# Design review: a minibinder for uracil phosphoribosyltransferase

The target is uracil phosphoribosyltransferase from Desulfurobacteriaceae.

Target sequence: MKLKVIESSLSKIFLTILRDVKTNYPRFREYLERISEILISEALFDVNLKESEIETPLSETVGFKPAEEVVFIPILRAGLSMVPPALKVYPYGRLGFIGTYRNEETLEPVNYYVKFPLIKNAKYLILDPMLATGGTASQSVKTLIEAGIKEENITFVSVVSAPEGVEKLKEFEGLTVVTAAVDEKLNQDGYIVPGLGDAGDRFCGTENVEVVESHGI

Starting binder: SKIEEEMQEVIDSGDYEDKPELYSKLFEILEKYPEEAPKYLDDLIYETVAYAYGFDTVEELKKYLNQ

Backbone model:
């Protein structure tokens, strides 16, 4: 596994805003999108290119076009927050989806939805703002491998990561992980510390309000 | 169906401030019914992405993605 921690000035500024408990949910949404654009740009740094002849207002010159397909795969549901910035940065990308829930009895992730285009030699970017235990991330990587996708063609993109999650993903030798930070640890409740809080709640505006829930169990 | 009734109850209640909150609540319902969820997920996913990306309709989003 290759780990890339993105420590640009902009990523540090945006991450600080995301960490700040005073940041309200409209601003959290905005800066989650901003940092996601940076991370996805870095994850696509080496997309294969082919030459293309173009004409500027002043002259003919050589430009470049993509020479490989890119598939974005958000892990539902928090990963959906990274899709608009992904398409903004790279409008040629295709979409897949993996939905996972945690079995309350076994504590293991279970896929309830898997749908993505299978394209030979495409680059696959799994999107999830939080890499915590690495259980969901590992399941998602395995799902792609079992479909015949090579590990070297898979990149996992997170905003913040726990050391535990990073360690979990080391079993995938060809995998690349792109993240804005590797934080100190997971706490006893499985939250990344210092972290961001609950990225799903902070993005959706459900933090510190009564949430209507329906449990089918 | 039970899942449709739960989703409709959330929609009818109006107990959400905006579309992102509505979609979050609907995804939570789908997560509780994993065997039935795939039937409803495509529509909810594409509506969520179309809203977030600023498309007026899911059809516009789908045309954009299939170019």
């Amino acid at each position: 596994m290759k780990l890339k921690v993105i420590e640009s000035s902009l990523s540090k500024i945006f991450l600080t805003i995301l960490r700040d408990v005073k940041t309200n949910y409209p601003r959290f949404r905005e800066y989650l999108e901003r940092i996601s654009e940076i991370l996805i740009s870095e994850a696509l740094f080496d997309v294969n290119l082919k030459e293309s002849e173009i004409e500027t207002p002043l002259s003919e010159t050589v430009g470049f076009k993509p020479a490989e397909e890119v598939v974005f795969i958000p892990i539902l549901r928090a990963g959906l927050s990274m899709v608009p910035p992904a398409l903004k940065v790279y409008p040629y990308g295709r979409l897949g989806f993996i939905g996972t829930y945690r079995n309350e009895e076994t504590l293991e992730p279970v896929n309830y939805y898997v749908k993505f285009p299978l394209i030979k030699n495409a680059k696959y970017l799994i999107l999830d703002p939080m890499l915590a235990t690495g259980g969901t991330a590992s399941q998602s990587v395995k799902t792609l491998i079992e479909a015949g996708i090579k590990e070297e063609n898979i990149t996992f993109v997170s905003v913040v990561s726990a050391p535990e999650g990073v360690e979990k993903l080391k079993e995938f030798e060809g995998l690349t992980v792109v993240t804005a930070a590797v934080d100190e640890k997971l706490n006893q409740d499985g939250y990344i510390v210092p972290g961001l809080g609950d990225a799903g709640d902070r993005f959706c505006g459900t933090e510190n309000v009564e949430v209507v829930e329906s449990h089918g169990i | 169906s039970k899942i449709e009734e739960e989703m409709q109850e959330v929609i009818d209640s109006g107990d959400y401030e905006d579309k992102p909150e509505l979609y979050s609540k609907l995804f939570e319902i789908l997560e509780k019914y994993p065997e039935e969820a795939p039937k409803y997920l495509d529509d909810l996913i594409y509506e969520t992405v179309a809203y977030a990306y600023g498309f007026d309709t899911v059809e516009e989003l789908k045309k954009y993605l299939n170019q």

All structures here are computed, and all binding outcomes are predicted from them, not measured.

## Helices 2 and 3 and the surface around target Phe203

The first mutant is P20Y+E28K+A52W. The starting binder has no reliable placement on the target, so its old contacts are unknown. By the model, the mutant is more likely to bind, and it becomes the current lead. On binder helix 2, Tyr20 rests against target Arg29 and Phe203; on helix 3, Trp52 covers target Leu80, Ser81, Phe203 and Cys204. Binder Lys28 forms a salt bridge with target Asp201 but lies against the similarly charged Arg77. The two rings plausibly help by burying nonpolar surface, though neither is tested alone.

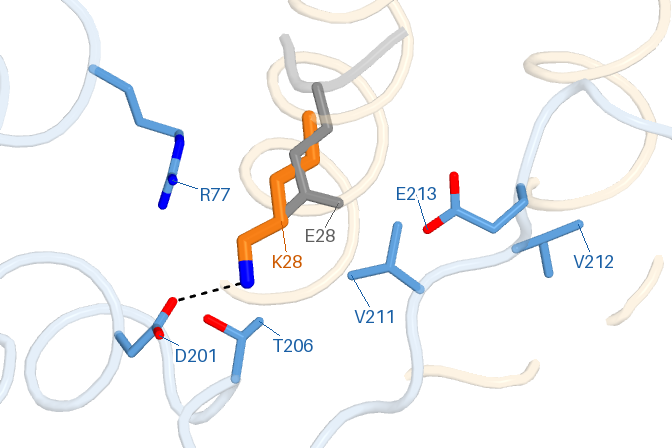
E28K near target Arg77, Asp201 and Thr206, with the old side chain gray, the new one orange and target residues blue. Each close-up shows one of several predicted models, with close polar atoms joined by dashes; only those that persist from model to model count as bonds in the text.

E17V+K32I replaces the binder's loop residue Glu17, which hydrogen-bonds to target Tyr25, and helix 2's Lys32, which grazes target Glu213. Binding is predicted to be less likely, so neither is kept. The binder no longer settles into a dependable position, and the lost hydrogen bond is only a possible cause.

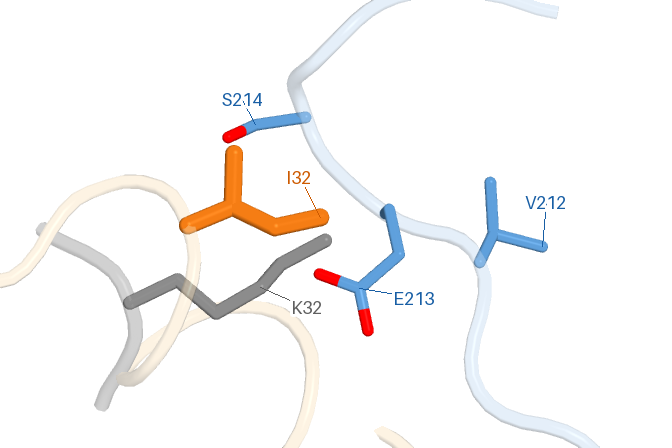
K32I, with the mutant laid onto the earlier design's pose, near target Val212, Glu213 and Ser214.

V49L lengthens a helix 3 side chain that just reaches target Leu80. The model finds this mutant more likely to bind, and it is carried forward. Binder Leu49 now meets target Val83, while the contact with target Cys204 passes from binder Trp52 to Tyr20. Leucine probably fills nonpolar space that valine is too short to occupy.

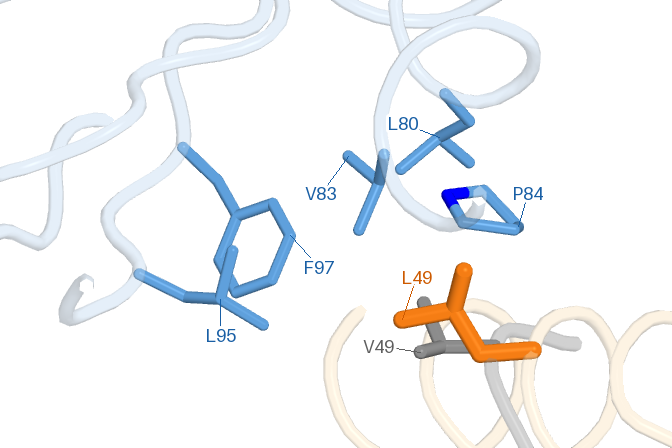
V49L among target Leu80, Val83, Pro84, Leu95 and Phe97.

In Y51E+W52V+L65M, binder Tyr51 starts with no lasting partner, Trp52 lies on target Leu80, Ser81 and Phe203, and helix 4's Leu65 brushes target Leu87 and Leu95. The mutant is less likely to bind in the model and is set aside. Binder Val52 touches only target Pro84, binder Met65 skims target Leu95, and binder Glu51 remains unpaired. Losing the broad tryptophan ring may contribute.

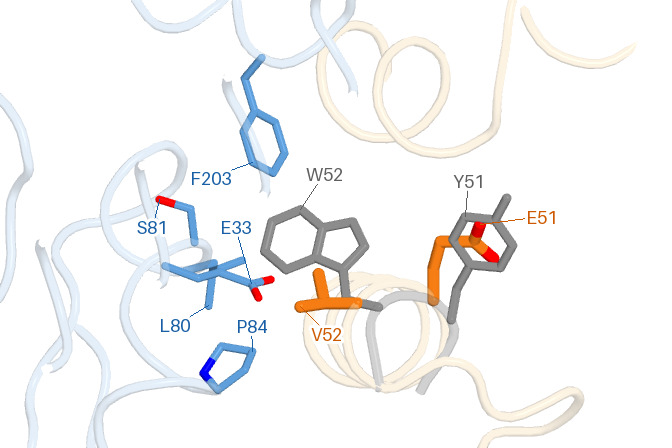
W52V and Y51E with target Leu80, Ser81, Pro84 and Phe203.

## The polar patch at target Tyr25, Arg29 and Arg77

D18L+Y20Q+S24L alters the start of binder helix 2 and the preceding loop. Binder Asp18 hydrogen-bonds to target Tyr25 and pairs with Arg29; binder Tyr20 contacts target Arg29, Phe203 and Cys204; binder Ser24 also touches that cysteine. Predicted binding becomes less likely, and the current lead stands. Binder Leu18 leans on target Tyr25, and binder Leu24 on target Arg77 and Thr206. Binder Gln20 hydrogen-bonds to target Arg29 but leaves Phe203. The new contacts apparently do not repay the lost ring and charge pairs, which include binder Lys28 with target Asp201.

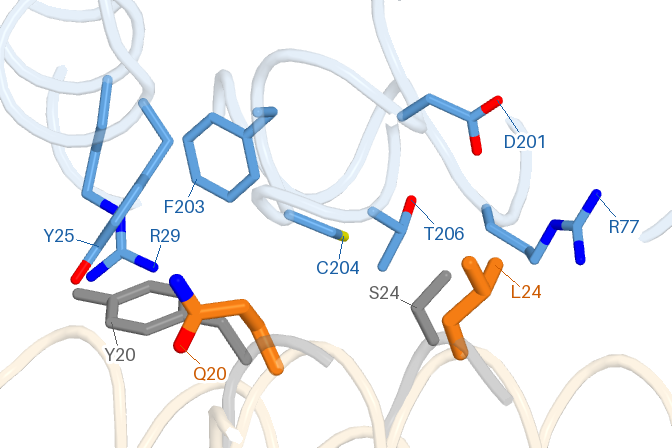
Y20Q and S24L with target Arg29, Arg77, Phe203, Cys204 and Thr206.

D18N+K28E+Y53M changes the same binder Asp18, along with Lys28, which sits by target Arg77 and Asp201, and binder Tyr53, which rests on target Pro84. This combination is more likely to bind, by the model, and becomes the current lead. Binder Glu28, the starting residue restored, forms a salt bridge with target Arg77, and binder Ser24 now hydrogen-bonds to that arginine. Binder Asn18 keeps the bond to target Tyr25, while binder Met53 spans target Pro84 and Leu87. Relief of charge repulsion and wider nonpolar packing are both plausible causes.

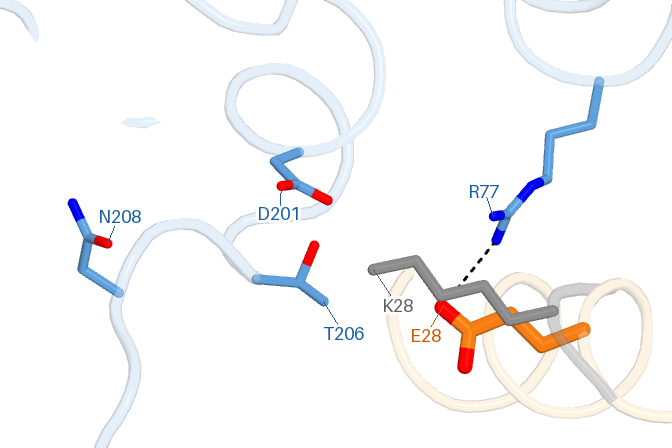
K28E beside target Arg77, Asp201, Thr206 and Asn208.

Y20F+S24D+W52A changes both binder rings on target Phe203 and the serine bonded to target Arg77. The model rates it about as likely to bind as the current lead, which stays. Binder Phe20 keeps tyrosine's partners, suggesting that the hydroxyl is dispensable. Binder Asp24 pairs with target Arg77, while binder Ala52 hardly reaches target Pro84. The salt bridge may offset the missing tryptophan, or that ring may matter less than its contacts imply.

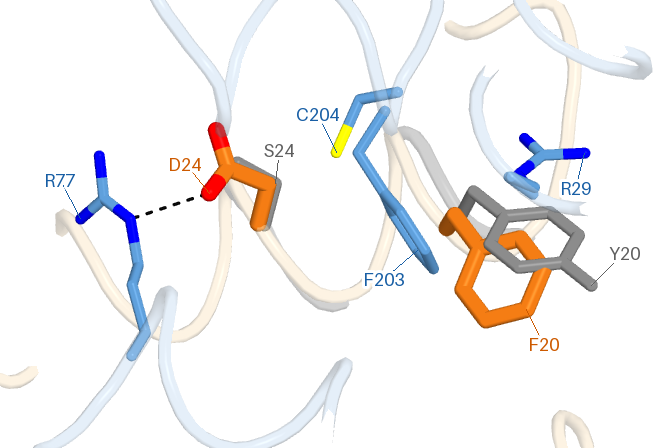
Y20F and S24D with target Arg29, Arg77, Phe203 and Cys204.

S24E+E31M+I45M replaces two binder partners of target Arg77, the hydrogen-bonded Ser24 and salt-bridged Glu31, plus helix 3's Ile45, which lies on target Leu76 and Phe97. It comes out less likely to bind in the model and is dropped. Binder Glu24 pairs with target Arg77, binder Met31 turns to target Tyr112, and binder Met45 adds target Leu80. Losing the salt bridge at binder position 31 and binder Asn18's bond to target Tyr25 may outweigh these gains.

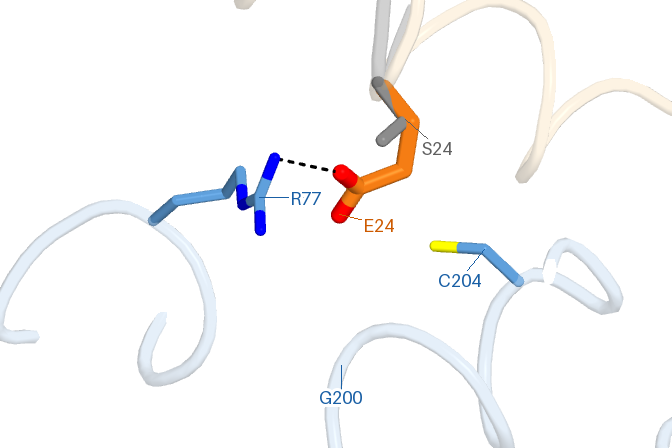
S24E beside target Arg77, Gly200 and Cys204.

## The surface from target Leu80 to Tyr112 and Tyr113

F27Y+E31P+A37P acts on binder Phe27, which lies against target Arg77 and Leu80, binder Glu31, paired with that arginine, and binder Ala37, against target Tyr112. The model makes binding far less likely, and the current lead is unchanged. Binder Tyr27 leaves target Leu80 for Tyr112 and a hydrogen bond to the Thr100 backbone. Binder Pro31 meets target Tyr101 with no salt bridge, and binder Pro37 only grazes target Tyr112. Proline lacks a backbone hydrogen-bond donor, so it may also disturb the helices.

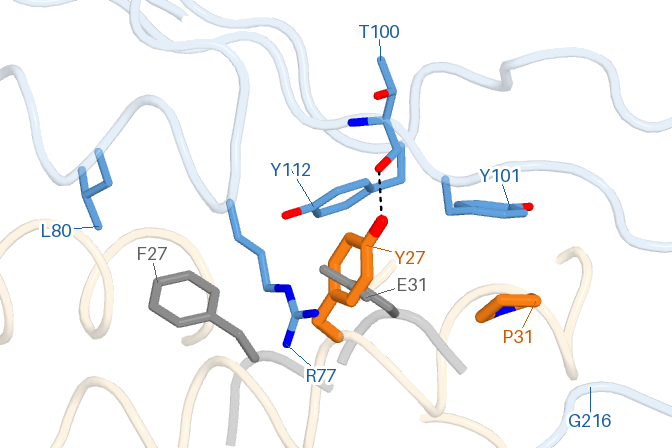
F27Y and E31P with target Arg77, Leu80, Thr100, Tyr101 and Tyr112.

Y20L+F27L+L49S changes the binder's rings on target Phe203 and Leu80, and its leucine on target Leu80, Val83 and Pro84. This mutant is predicted to be much less likely to bind and is not kept. No trustworthy complex emerges, perhaps because several packing side chains shrink at once.

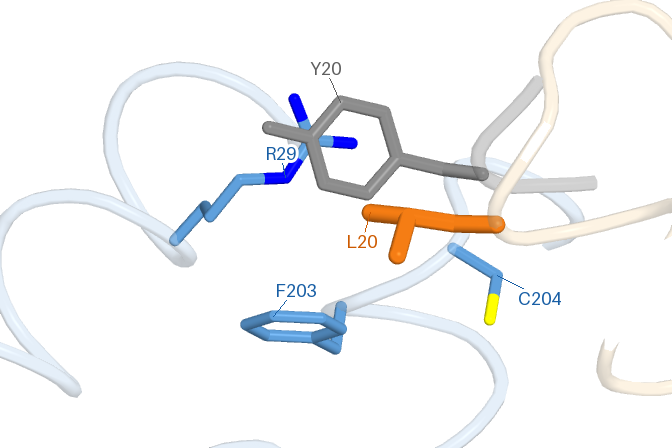
Y20L with target Arg29, Phe203 and Cys204.

L41S+I45V+T48N runs along binder helix 3. There Leu41 meets the target's Tyr112 and Tyr113, Ile45 its Leu76 and Phe97, and Thr48 its Leu80. Modelled binding is less likely, so the current lead remains. Binder Val45 retains both partners, but Ser41 keeps only target Tyr113, and binder Asn48 scarcely meets target Leu80. Smaller or more polar side chains probably cover this hydrophobic stretch less well.

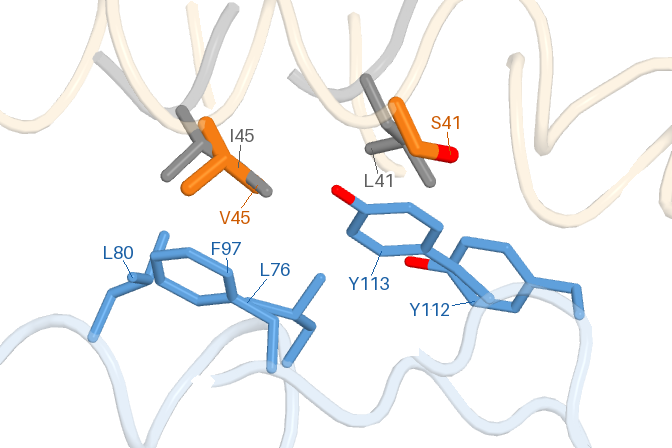
I45V and L41S with target Leu76, Phe97, Tyr112 and Tyr113.

## Around target Arg29, Cys204 and Pro84

Y20D+M53Y replaces binder Tyr20, on target Arg29, Phe203 and Cys204, and binder Met53, on target Pro84 and Leu87. By the model the pair is less likely to bind, and neither is adopted. Binder Asp20 bonds to target Tyr25 and pairs with Arg29 but misses Phe203; binder Tyr53 misses target Leu87. The polar gains seem not to replace the lost packing.

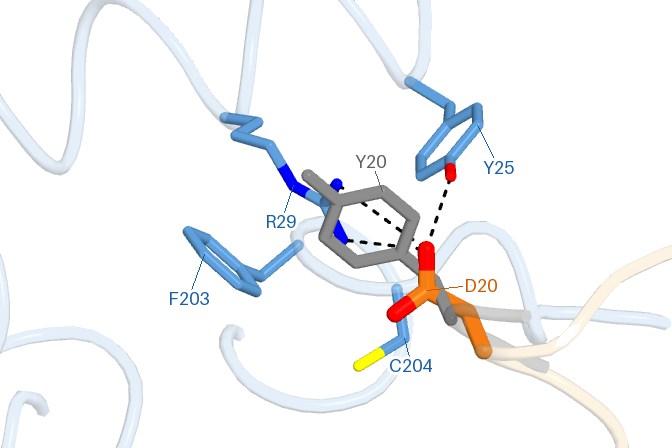
Y20D among target Tyr25, Arg29, Phe203 and Cys204.

Y20D+L49M+M53Y repeats those mutations and also changes binder Leu49, on target Leu80, Val83 and Pro84. The prediction is that it is less likely to bind than the current lead, which holds. The binder shifts, so that its Asp20 pairs with target Arg77 and its Ser24 loses its bonds there. Binder Met49 keeps leucine's partners, and binder Tyr53 spreads to target Glu33, Ser81, Pro85 and Phe203. With the whole pose altered, the contacts do not single out a cause.

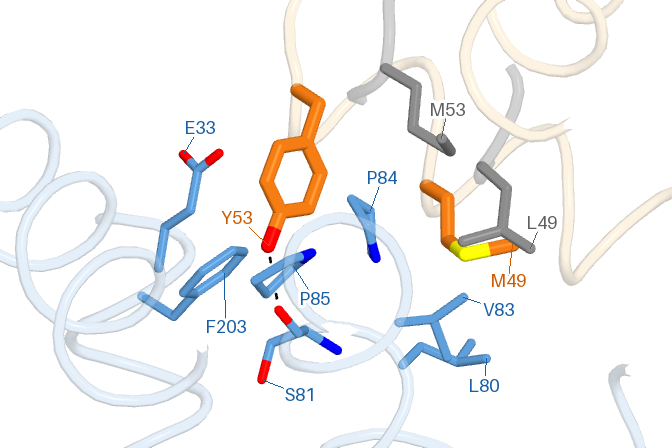
L49M and M53Y with target Glu33, Leu80, Val83, Pro84 and Phe203.

Y20K changes only the binder ring that lies on target Arg29, Phe203 and Cys204. Binding becomes far less likely in the model, and tyrosine stays. Binder Lys20 loses target Phe203 and brings a positive charge close to target Arg29, while contacts from binder Asn18, Ser24 and Glu28 disappear. Repulsion on top of lost packing would explain why lysine fares worse than the aspartate mutants.

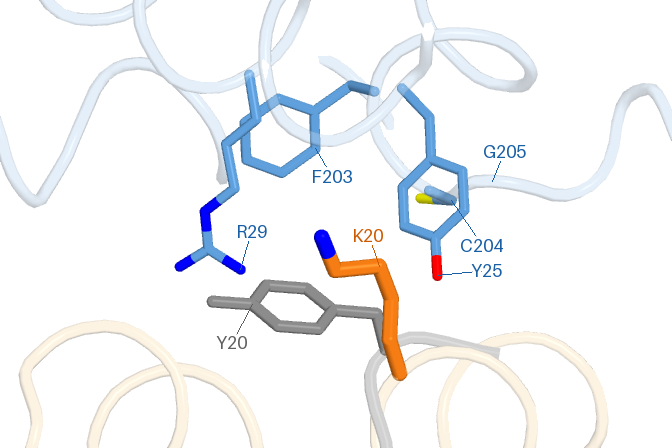
Y20K among target Tyr25, Arg29, Phe203 and Cys204.

E21Q+S24D changes binder Glu21, which touches target Thr206, and binder Ser24, which bonds to target Arg77 and touches Cys204. The model judges the mutant more likely to bind, making it the current lead. Binder Gln21 hydrogen-bonds to the backbone of target Cys204 and Gly205, and binder Asn18 also reaches that cysteine's backbone. Binder Asp24 forms a salt bridge with target Arg77. Glutamine can donate hydrogen bonds where glutamate cannot, and aspartate complements the arginine, so either or both may help.

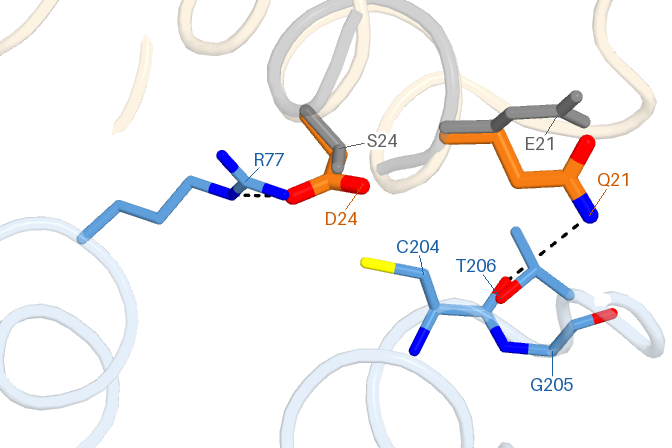
S24D and E21Q with target Arg77, Cys204, Gly205 and Thr206.

E17S+W52V replaces binder Glu17, now without a stable partner, and binder Trp52, which covers target Leu80, Ser81, Pro84 and Phe203. The result is far less likely to bind, by the model, and is discarded. Binder Ser17 makes no lasting contact, and Val52 keeps only target Pro84; binder Leu41, Leu49 and Leu65 also lose packing. Valine is the likelier cause. Since the alanine mutant holds level, valine's branched shape and poor fit to helices may matter as well as its size.

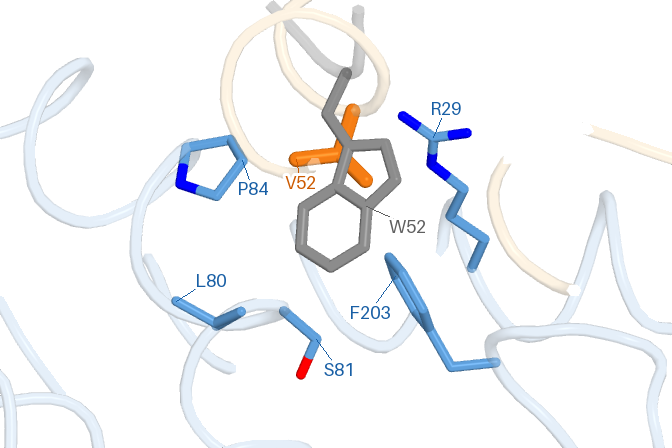
W52V with target Leu80, Ser81, Pro84 and Phe203.

## The whole interface

The best design overall is the E21Q+S24D mutant, which differs from the start by D18N+P20Y+E21Q+S24D+V49L+A52W+Y53M. By the model it is far more likely to bind than the starting binder, and its interface is predicted with confidence.

Final binder: SKIEEEMQEVIDSGDYENKYQLYDKLFEILEKYPEEAPKYLDDLIYETLAYWMGFDTVEELKKYLNQ

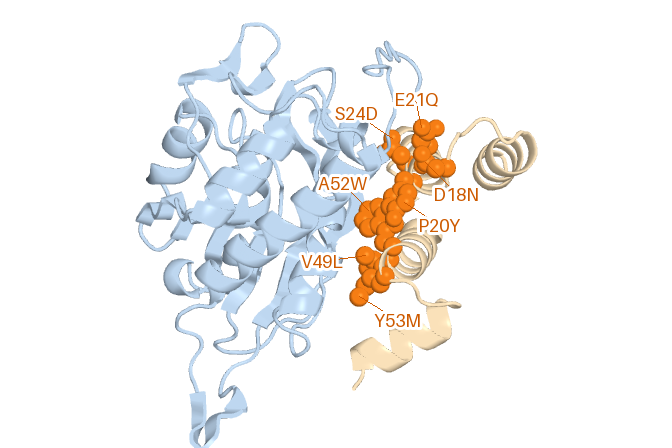
The final complex, with the target pale blue, the binder pale orange and side chains that differ from the start as orange spheres.

On binder helix 2, the predictions favor an aromatic ring at position 20, against target Arg29, Phe203 and Cys204. They favor binder Asp24, Glu28 and Glu31 surrounding target Arg77 with negative charge, and binder Phe27 packed alongside. Neutral amides at binder positions 18 and 21 suit target Tyr25 and the backbone around Cys204.

On binder helix 3, they favor a hydrophobic face of Leu41, Ile45, Leu49, Trp52 and Met53, running from target Tyr112 across Leu76 and Leu80 to Pro84 and Leu87. Only leucine over valine at position 49 and tyrosine over lysine at 20 are isolated by single mutations; the other preferences are inferred from combinations.

The predictions argue against positive charge near target Arg29 or Arg77, trading the ring at binder position 20 for polar contacts, valine at 52, new prolines in the contacting helices, and small polar residues on the hydrophobic face.